# Nanobody mutations at the interface with an Achromobacter DUF4476 protein

The target is a DUF4476 domain-containing protein from an unclassified Achromobacter.

Target sequence: MRGNSLRFKRLTVVLLFSWLPAVAVAEEVDTSALDAPQFSLGMVGFIGRISDAEKRMLEVEKSPEASRIFSAIVEDEGRGGVARLYAACGLKRSDRSQFDHAFNRLENTDEKVSVMYGDVMQQEDFKVLLAQIKGGLC

Starting nanobody, numbered sequentially rather than by an antibody scheme: EVQLVESGGGLVQAGGSLRLSCAASGSYTLGYYLRWYRQAPGKQRELVASITSDDRTDYVDSVKGRFTISRDNAENTLYLQMNSLKPEDTAVYYCWDYDIDGDKDEYWGQGTQVTVSS

Folding the sequences together gives this model.
């Protein structure tokens, strides 16, 4: 009696099932919260809480993929300026070299971004905010 | 309720030094993200320095080389060493804690006054 035929059945089934959990663990972090209506850092409004977008930025920053995720968002011209500025903040802290590379490419971007300063909403230039980020805004 | 308590503020002459401390009330353990903010009279609150539980630090340019943020996880305390103080450093200084690995809530202290005279 040879158990050779059992080897093919068991090996195939085991290999297929053993890979499913690894694929599920590799799910990307959701970055949609970075597309807030305004860019804001620190205390906002009279409540004195940081925004959901800033909280999501900090969550992504803890990911081992932070540099890749933030770089992709910063460089995506189809993504809104608010999300790109949050990603620039996270990128500066996660990978300064990649931030400097992105900054040199984007420092003259001609786009307006809505910003919340305390309880006052204003329009600001993307390039001005990006320079402020380089200088320690975040 | 968790309260953060700052200490170490005061009046100091330009060129002097202060060390700020921030501790949590009760059994609360300070979170992964800690920051110092400051608010000068008539101005908005601004970030000064940040630190993670694995000691990654960042500073606003105006304080780099003069201020040092640190944390002592065993003592559950956040610090800000402020050297070469200037009158423009005059502000109320606040510690901030975001408990990303716990309740995902943020905590603020009530602030400590730093006044730098010329």
């Amino acid at each position: 009696m040879r158990g050779n035929s059992l080897r093919f059945k068991r090996l195939t089934v085991v290999l297929l099932f053993s890979w499913l959990p690894a694929v599920a663990v590799a799910e990307e972090v959701d970055t949609s919260a970075l597309d807030a209506p305004q860019f804001s850092l620190g205390m906002v409004g009279f409540i004195g809480r940081i925004s959901d977008a800033e909280k999501r930025m900090l969550e992504v920053e803890k990911s081992p993929e932070a540099s890749r995720i933030f770089s992709a968002i910063v460089e995506d011209e189809g993504r809104g300026g608010v999300a790109r500025l949050y990603a620039a903040c996270g990128l500066k802290r996660s990978d300064r070299s990649q931030f400097d590379h992105a900054f040199n490419r984007l420092e003259n971007t001609d786009e307006k971004v809505s910003v919340m300063y305390g309880d006052v909403m204003q329009q600001e230039d993307f390039k001005v905010l990006l320079a402020q980020i380089k200088g320690g805004l975040c | 309720e968790v309260q953060l308590v700052e200490s170490g503020g005061g009046l100091v002459q330009a060129g002097g030094s202060l060390r700020l401390s921030c501790a949590a009330s009760g059994s609360y353990t300070l979170g992964y993200y800690l920051r110092w903010y400051r608010q000068a009279p008539g101005k908005q609150r601004e970030l000064v320095a940040s630190i993670t539980s694995d000691d990654r630090t960042d500073y606003v340019d105006s304080v780099k080389g003069r201020f040092t943020i640190s944390r002592d996880n065993a003592e559950n305390t956040l610090y800000l060493q402020m050297n070469s103080l200037k009158p423009e450093d005059t502000a109320v200084y606040y510690c901030w804690d975001y408990d990303i690995d716990g309740d995902k809530d943020e905590y603020w202290g009530q602030g400590t006054q730093v006044t730098v005279s010329s």

All structures here are computed, and each verdict on binding is a prediction from the modelled interface, not a measurement.

## The loop margins and the base of CDR3

Candidate 1 makes G31->S in CDR1 and D54->K in CDR2, where neither residue steadily touches the target. Predicted binding is reduced, so the starting nanobody remains the template, the best design so far. The new residues make no steady contact either, while binder W108 loses its hydrogen bond to the backbone of target G48. The contacts do not show why.

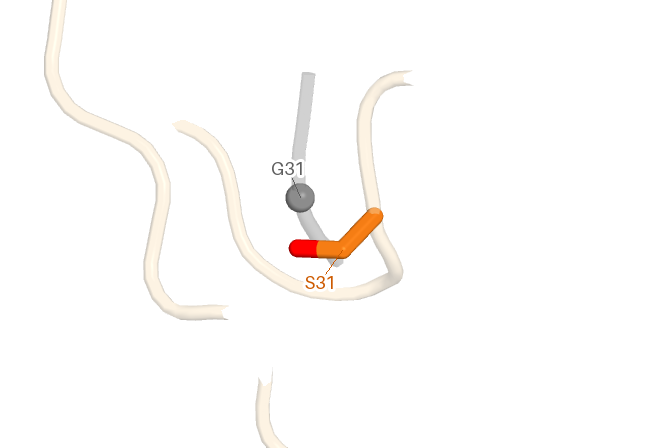
G31->S, with no target residue near enough to draw; close-ups show old side chains in gray, new ones in orange and target residues in blue. Here and below, any dashes link polar atoms that lie close in one sampled model; the text follows the consensus of the predictions, so the two can differ.

Candidate 2 combines W96->F and E106->Y in CDR3. Both original residues pack against target I50; E106 also hydrogen-bonds to its backbone, touches target R49 and forms a salt bridge with target K55. The modelled interface deteriorates sharply. F96 touches target M43 and I50, while Y106 lies against target G48 and R49 without the polar bonds. Binder Y33 also changes partners, suggesting a wider disturbance that cannot be assigned to either mutation.

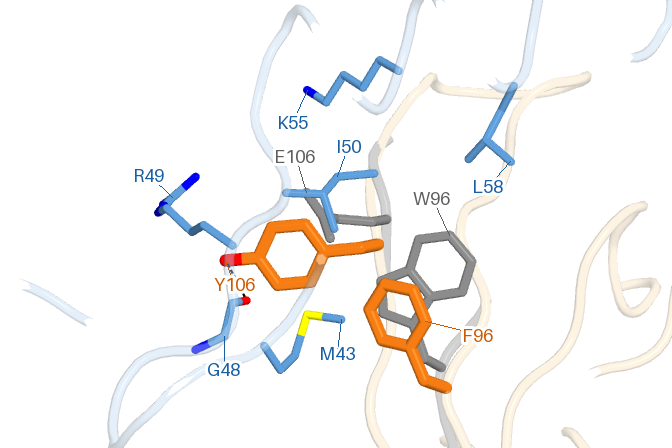
W96->F and E106->Y near target M43, G48, R49, I50 and K55.

Candidate 3 changes only that glutamate, the partner of target R49, I50 and K55, through E106->P. It is predicted to bind better and becomes the template. P106 simply packs on target I50, which binder W96 no longer touches. Lost contacts hardly explain a gain, but proline restricts the backbone and may hold CDR3 in a suitable shape.

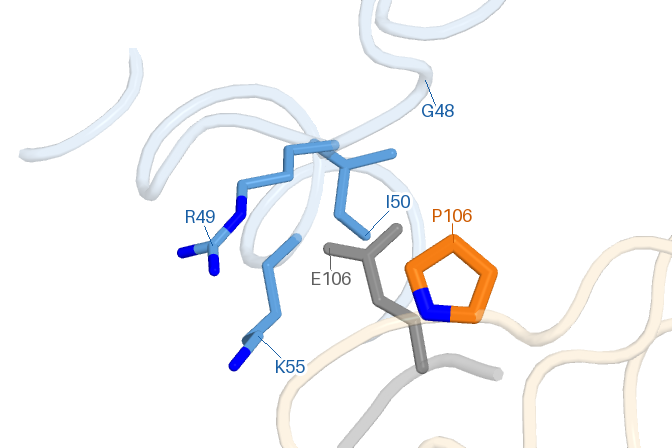
E106->P beside target G48, R49, I50 and K55.

## CDR1 and CDR3 along the target helix

Candidate 4 carries Y32->F and Y33->F in CDR1, with Y98->K and D103->N in CDR3. Y32 rests on target K62, Y33 packs on target L58 and K62 and hydrogen-bonds to the L58 backbone, and Y98 covers target I50 and L58. D103 has no steady partner. The set is computed to be strongly unfavorable, and no reliable binding arrangement emerges. Placing a charged lysine against two hydrophobic side chains is one plausible cause.

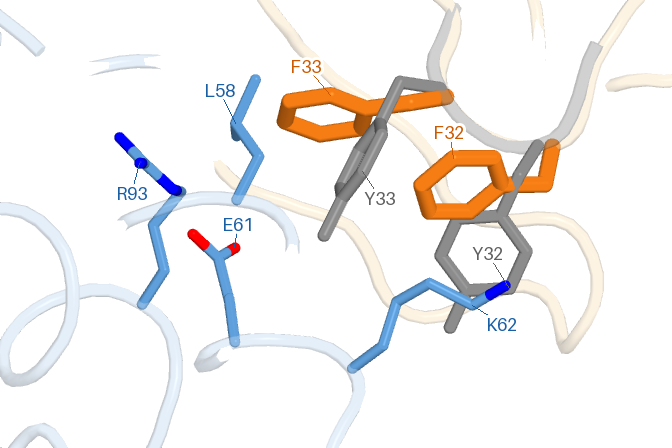
Y32->F and Y33->F, overlaid on the template's pose, near target L58, E61, K62 and R93.

In candidate 5, Y33->I replaces the ring lying on target L58 and K62, and G102->L replaces a CDR3 glycine with no steady contact. Predicted binding is greatly reduced. The nanobody cannot be placed with confidence, perhaps because it lacks either the ring or glycine's flexibility.

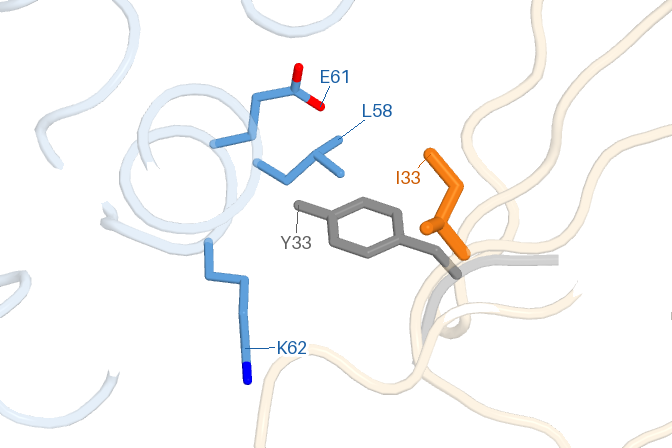
Y33->I with target L58, E61 and K62.

Candidate 6 alters CDR3 with Y98->D, D101->Q, G102->Y and K104->D. Y98 packs on target I50 and L58, D101 forms a salt bridge with target K62, and the other two lack steady partners. This combination is predicted to be very harmful, and its position on the target is uncertain. Aspartate probably suits the hydrophobic patch poorly, and neutral glutamine cannot preserve a salt bridge, but neither effect is isolated.

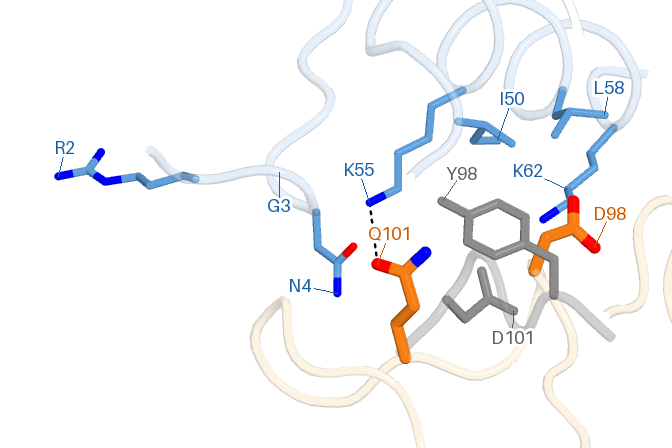
Y98->D and D101->Q with target I50, K55, L58 and K62.

Candidate 7 introduces D101->R and G102->R, replacing the acidic partner of target K62 and the uncontacted glycine beside it. It is predicted to bind far worse, with no dependable pose. The arginines may be repelled by target K62 and nearby R2.

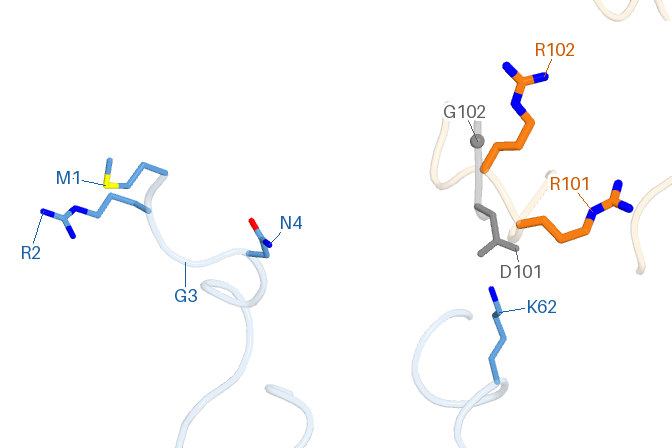
D101->R and G102->R near target R2, G3, N4 and K62.

## The helix face and the neighboring target loop

Candidate 8 pairs Y33->L, at the contact with target L58 and K62, with D105->E, at a CDR3 salt bridge to target R49. The modelled interface deteriorates markedly. L33 retains only packing on target L58. E105 keeps the bridge and also reaches target K55 and the I50 backbone, so the added polar contacts apparently fail to offset the loss in CDR1.

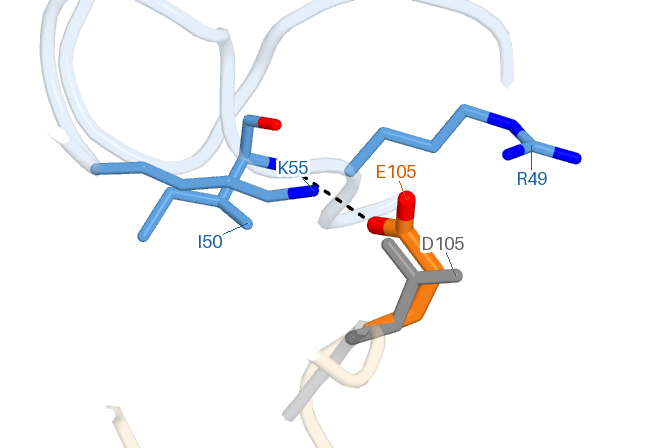
D105->E beside target R49, I50 and K55.

Candidate 9 makes the single mutation Y32->D, where tyrosine packs against target K62. Predicted binding falls steeply, even though D32 forms a salt bridge with that lysine. An aromatic ring can cover lysine's long hydrocarbon stem, which may be worth more here than a charge pair competing with water.

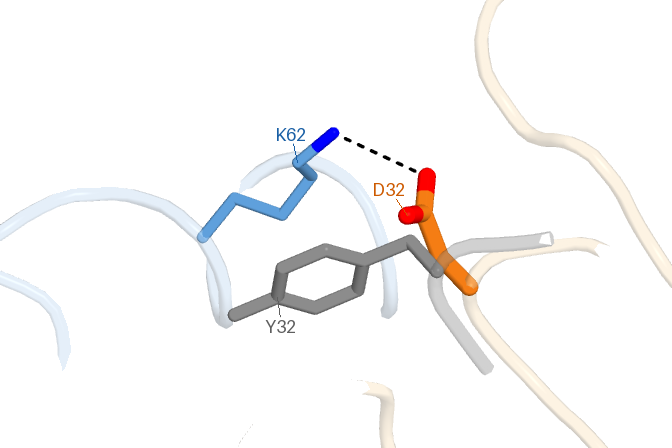
Y32->D next to target K62.

Candidate 10 takes Y33->L alone, replacing the tyrosine that touches target L58 and K62 and bonds to the L58 backbone. The mutation is computed to be highly unfavorable. Leucine touches only target L58, and binder W108 loses its hold on target G48. A broad, flat ring seems to fit this site better than a branched chain, and this mutation could by itself account for candidate 8.

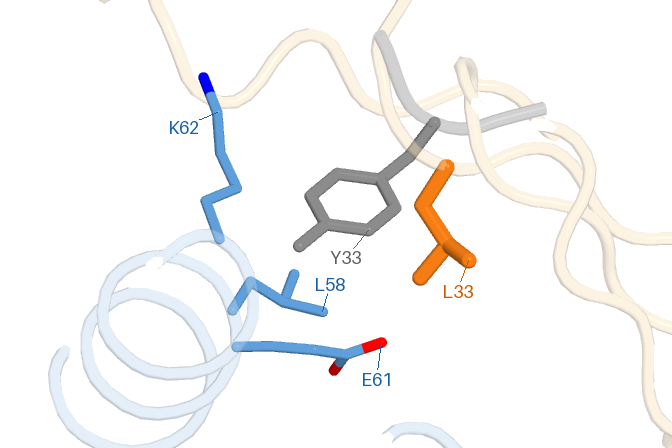
Y33->L with target L58, E61 and K62.

Candidate 11 joins T29->F, at a CDR1 position without steady contact, to D105->E, at the salt bridge with target R49. Predicted binding is improved, and both mutations enter the template alongside P106. F29 finds no steady partner. E105 packs on target R49, hydrogen-bonds to the target's I50 backbone and pairs with its K55. Glutamate's extra reach is the likeliest explanation, although an indirect contribution from F29 remains possible.

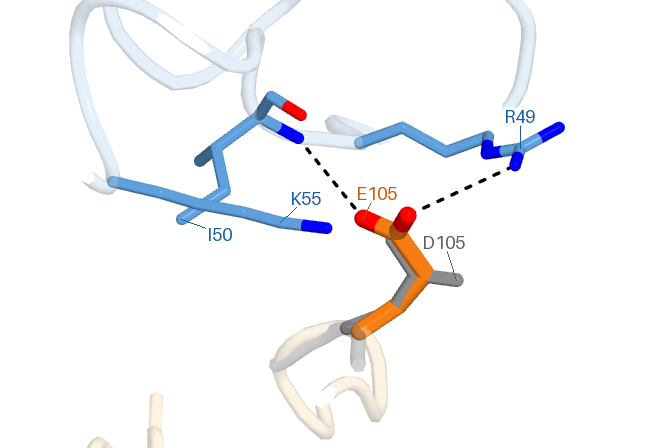
D105->E among target R49, I50 and K55.

## The tip of CDR3 and its neighbors

Candidate 12 combines Y32->D with I100->L. Y32 lies on target K62, and I100, in CDR3, packs on target L58, E59 and K62. The pair is predicted to be very harmful. L100 keeps the same partners and D32 again forms a salt bridge with target K62. Given candidate 9, losing the tyrosine is probably explanation enough.

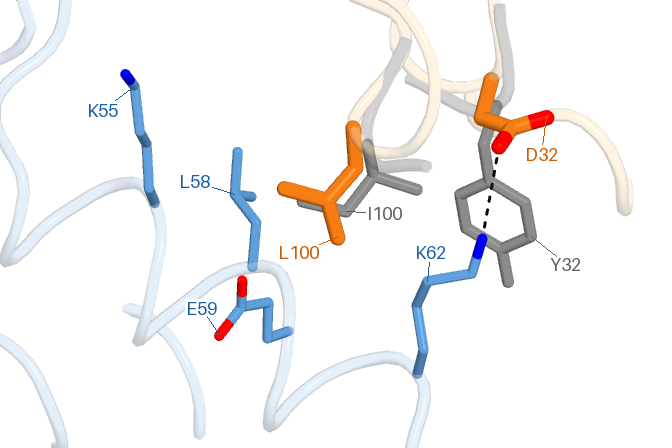
I100->L and Y32->D near target K55, L58, E59 and K62.

Candidate 13 carries F29->S, D55->G in CDR2, I100->P and P106->E. Binder F29 and D55 have no steady contacts, I100 touches target L58, E59 and K62, and P106 touches target I50. It is predicted to bind worse. The pose shifts: E106 regains its polar bonds, but P100 misses target L58, and the nanobody's framework loses packing on target G136 and C138. Moving the proline within CDR3 may reshape the loop, though the mutations cannot be judged separately.

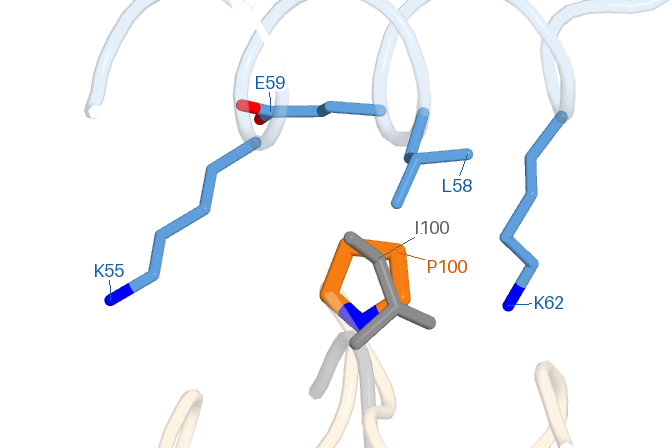
I100->P with target K55, L58, E59 and K62.

Candidate 14 makes Y33->F, I100->V, G102->I and K104->E. In this template Y33 packs on target L58 and bonds to its backbone, I100 touches target L58, E59 and K62, and G102 and K104 lack steady partners. The modelled interface improves, and all four mutations are carried forward.

F33 packs on target L58, E61 and K62, suggesting that the ring matters more than the hydroxyl. V100 meets target K55, L58 and E59, I102 grazes target R2, and the backbone of E104 hydrogen-bonds to target K55. Binder D99 gains a salt bridge with target K62, while binder R35, R45 and W108 lose contacts. A more acidic CDR3 plausibly suits these lysines, but no single mutation can claim the gain.

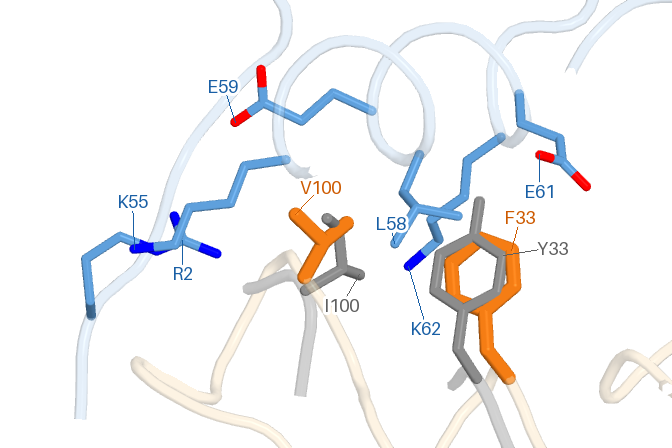
I100->V and Y33->F with target K55, L58, E59, E61 and K62.

Candidate 15 lengthens the salt-bridge partner of target K62 through D101->E. Predicted binding is essentially unchanged, and the template keeps D101. E101 preserves the bridge and adds packing on the same lysine, so charge seems more important here than length.

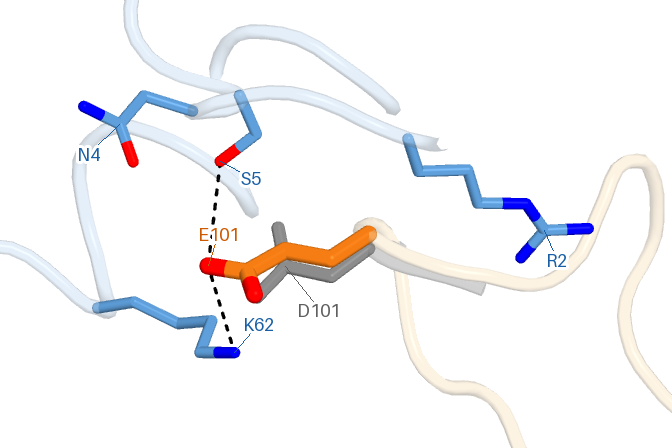
D101->E near target R2, N4, S5 and K62.

Candidate 16 brings together Y32->K, V100->P, D101->H and E104->G. Y32 and D101 engage target K62, V100 packs on target K55, L58 and E59, and the E104 backbone bonds to target K55. The result is computed to be strongly unfavorable, with no trustworthy pose to inspect. Removing acids and adding a lysine probably spoils the charge match, and the lost ring or an altered loop shape may contribute.

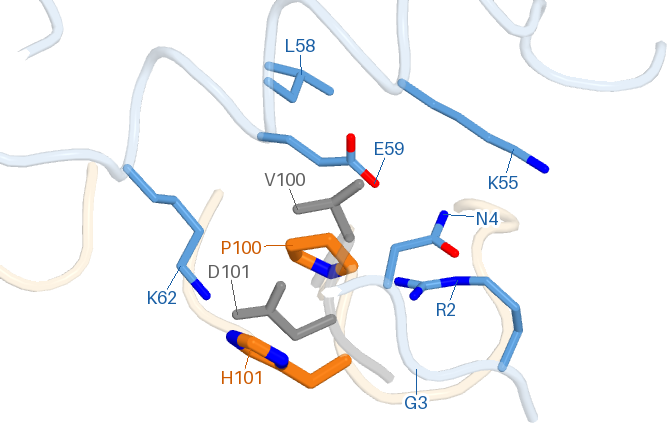
V100->P and D101->H, overlaid on the template's pose, near target K55, L58, E59 and K62.

## The whole interface

Candidate 14 is the best design overall. It carries T29->F, Y33->F, I100->V, G102->I, K104->E, D105->E and E106->P, and is predicted to bind far better than the starting nanobody, with a confidently modelled interface.

Final sequence: EVQLVESGGGLVQAGGSLRLSCAASGSYFLGYFLRWYRQAPGKQRELVASITSDDRTDYVDSVKGRFTISRDNAENTLYLQMNSLKPEDTAVYYCWDYDVDIDEEPYWGQGTQVTVSS

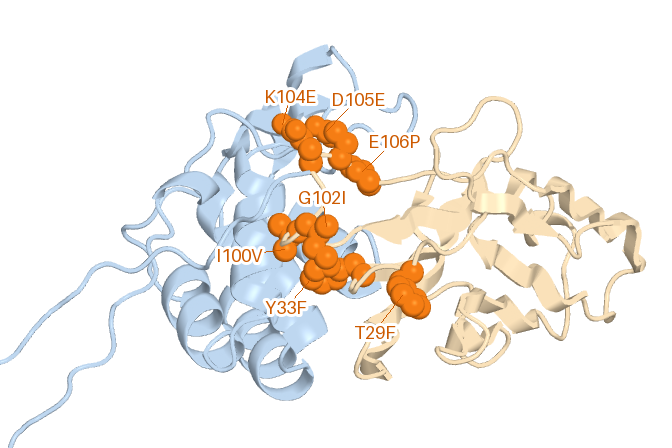
The final complex, with the target pale blue, the nanobody pale orange and side chains that differ from the start as orange spheres.

The predictions favor aromatic rings against the target helix: binder Y32 on target K62, phenylalanine or tyrosine at 33 on target L58, and probably Y98 across target I50 and L58. Valine or isoleucine at binder position 100 extends this packing, and proline is preferred to glutamate at 106, beside target I50.

Around these contacts, the predictions favor an acidic CDR3, with D99 and either acid at 101 facing target K62, E104 near target K55, and E105 reaching target R49 and the I50 backbone. Binder D58 pairs with target K92 and R96, and binder L47 and D61 touch target C138 and G135 respectively, although no candidate tests these positions.

The clearest changes to avoid are aspartate at 32 and leucine at 33, each predicted to be very harmful alone. A charge at 98, proline at 100 and loss of the acid at 101 are also suspect, but appear only in combination with other mutations.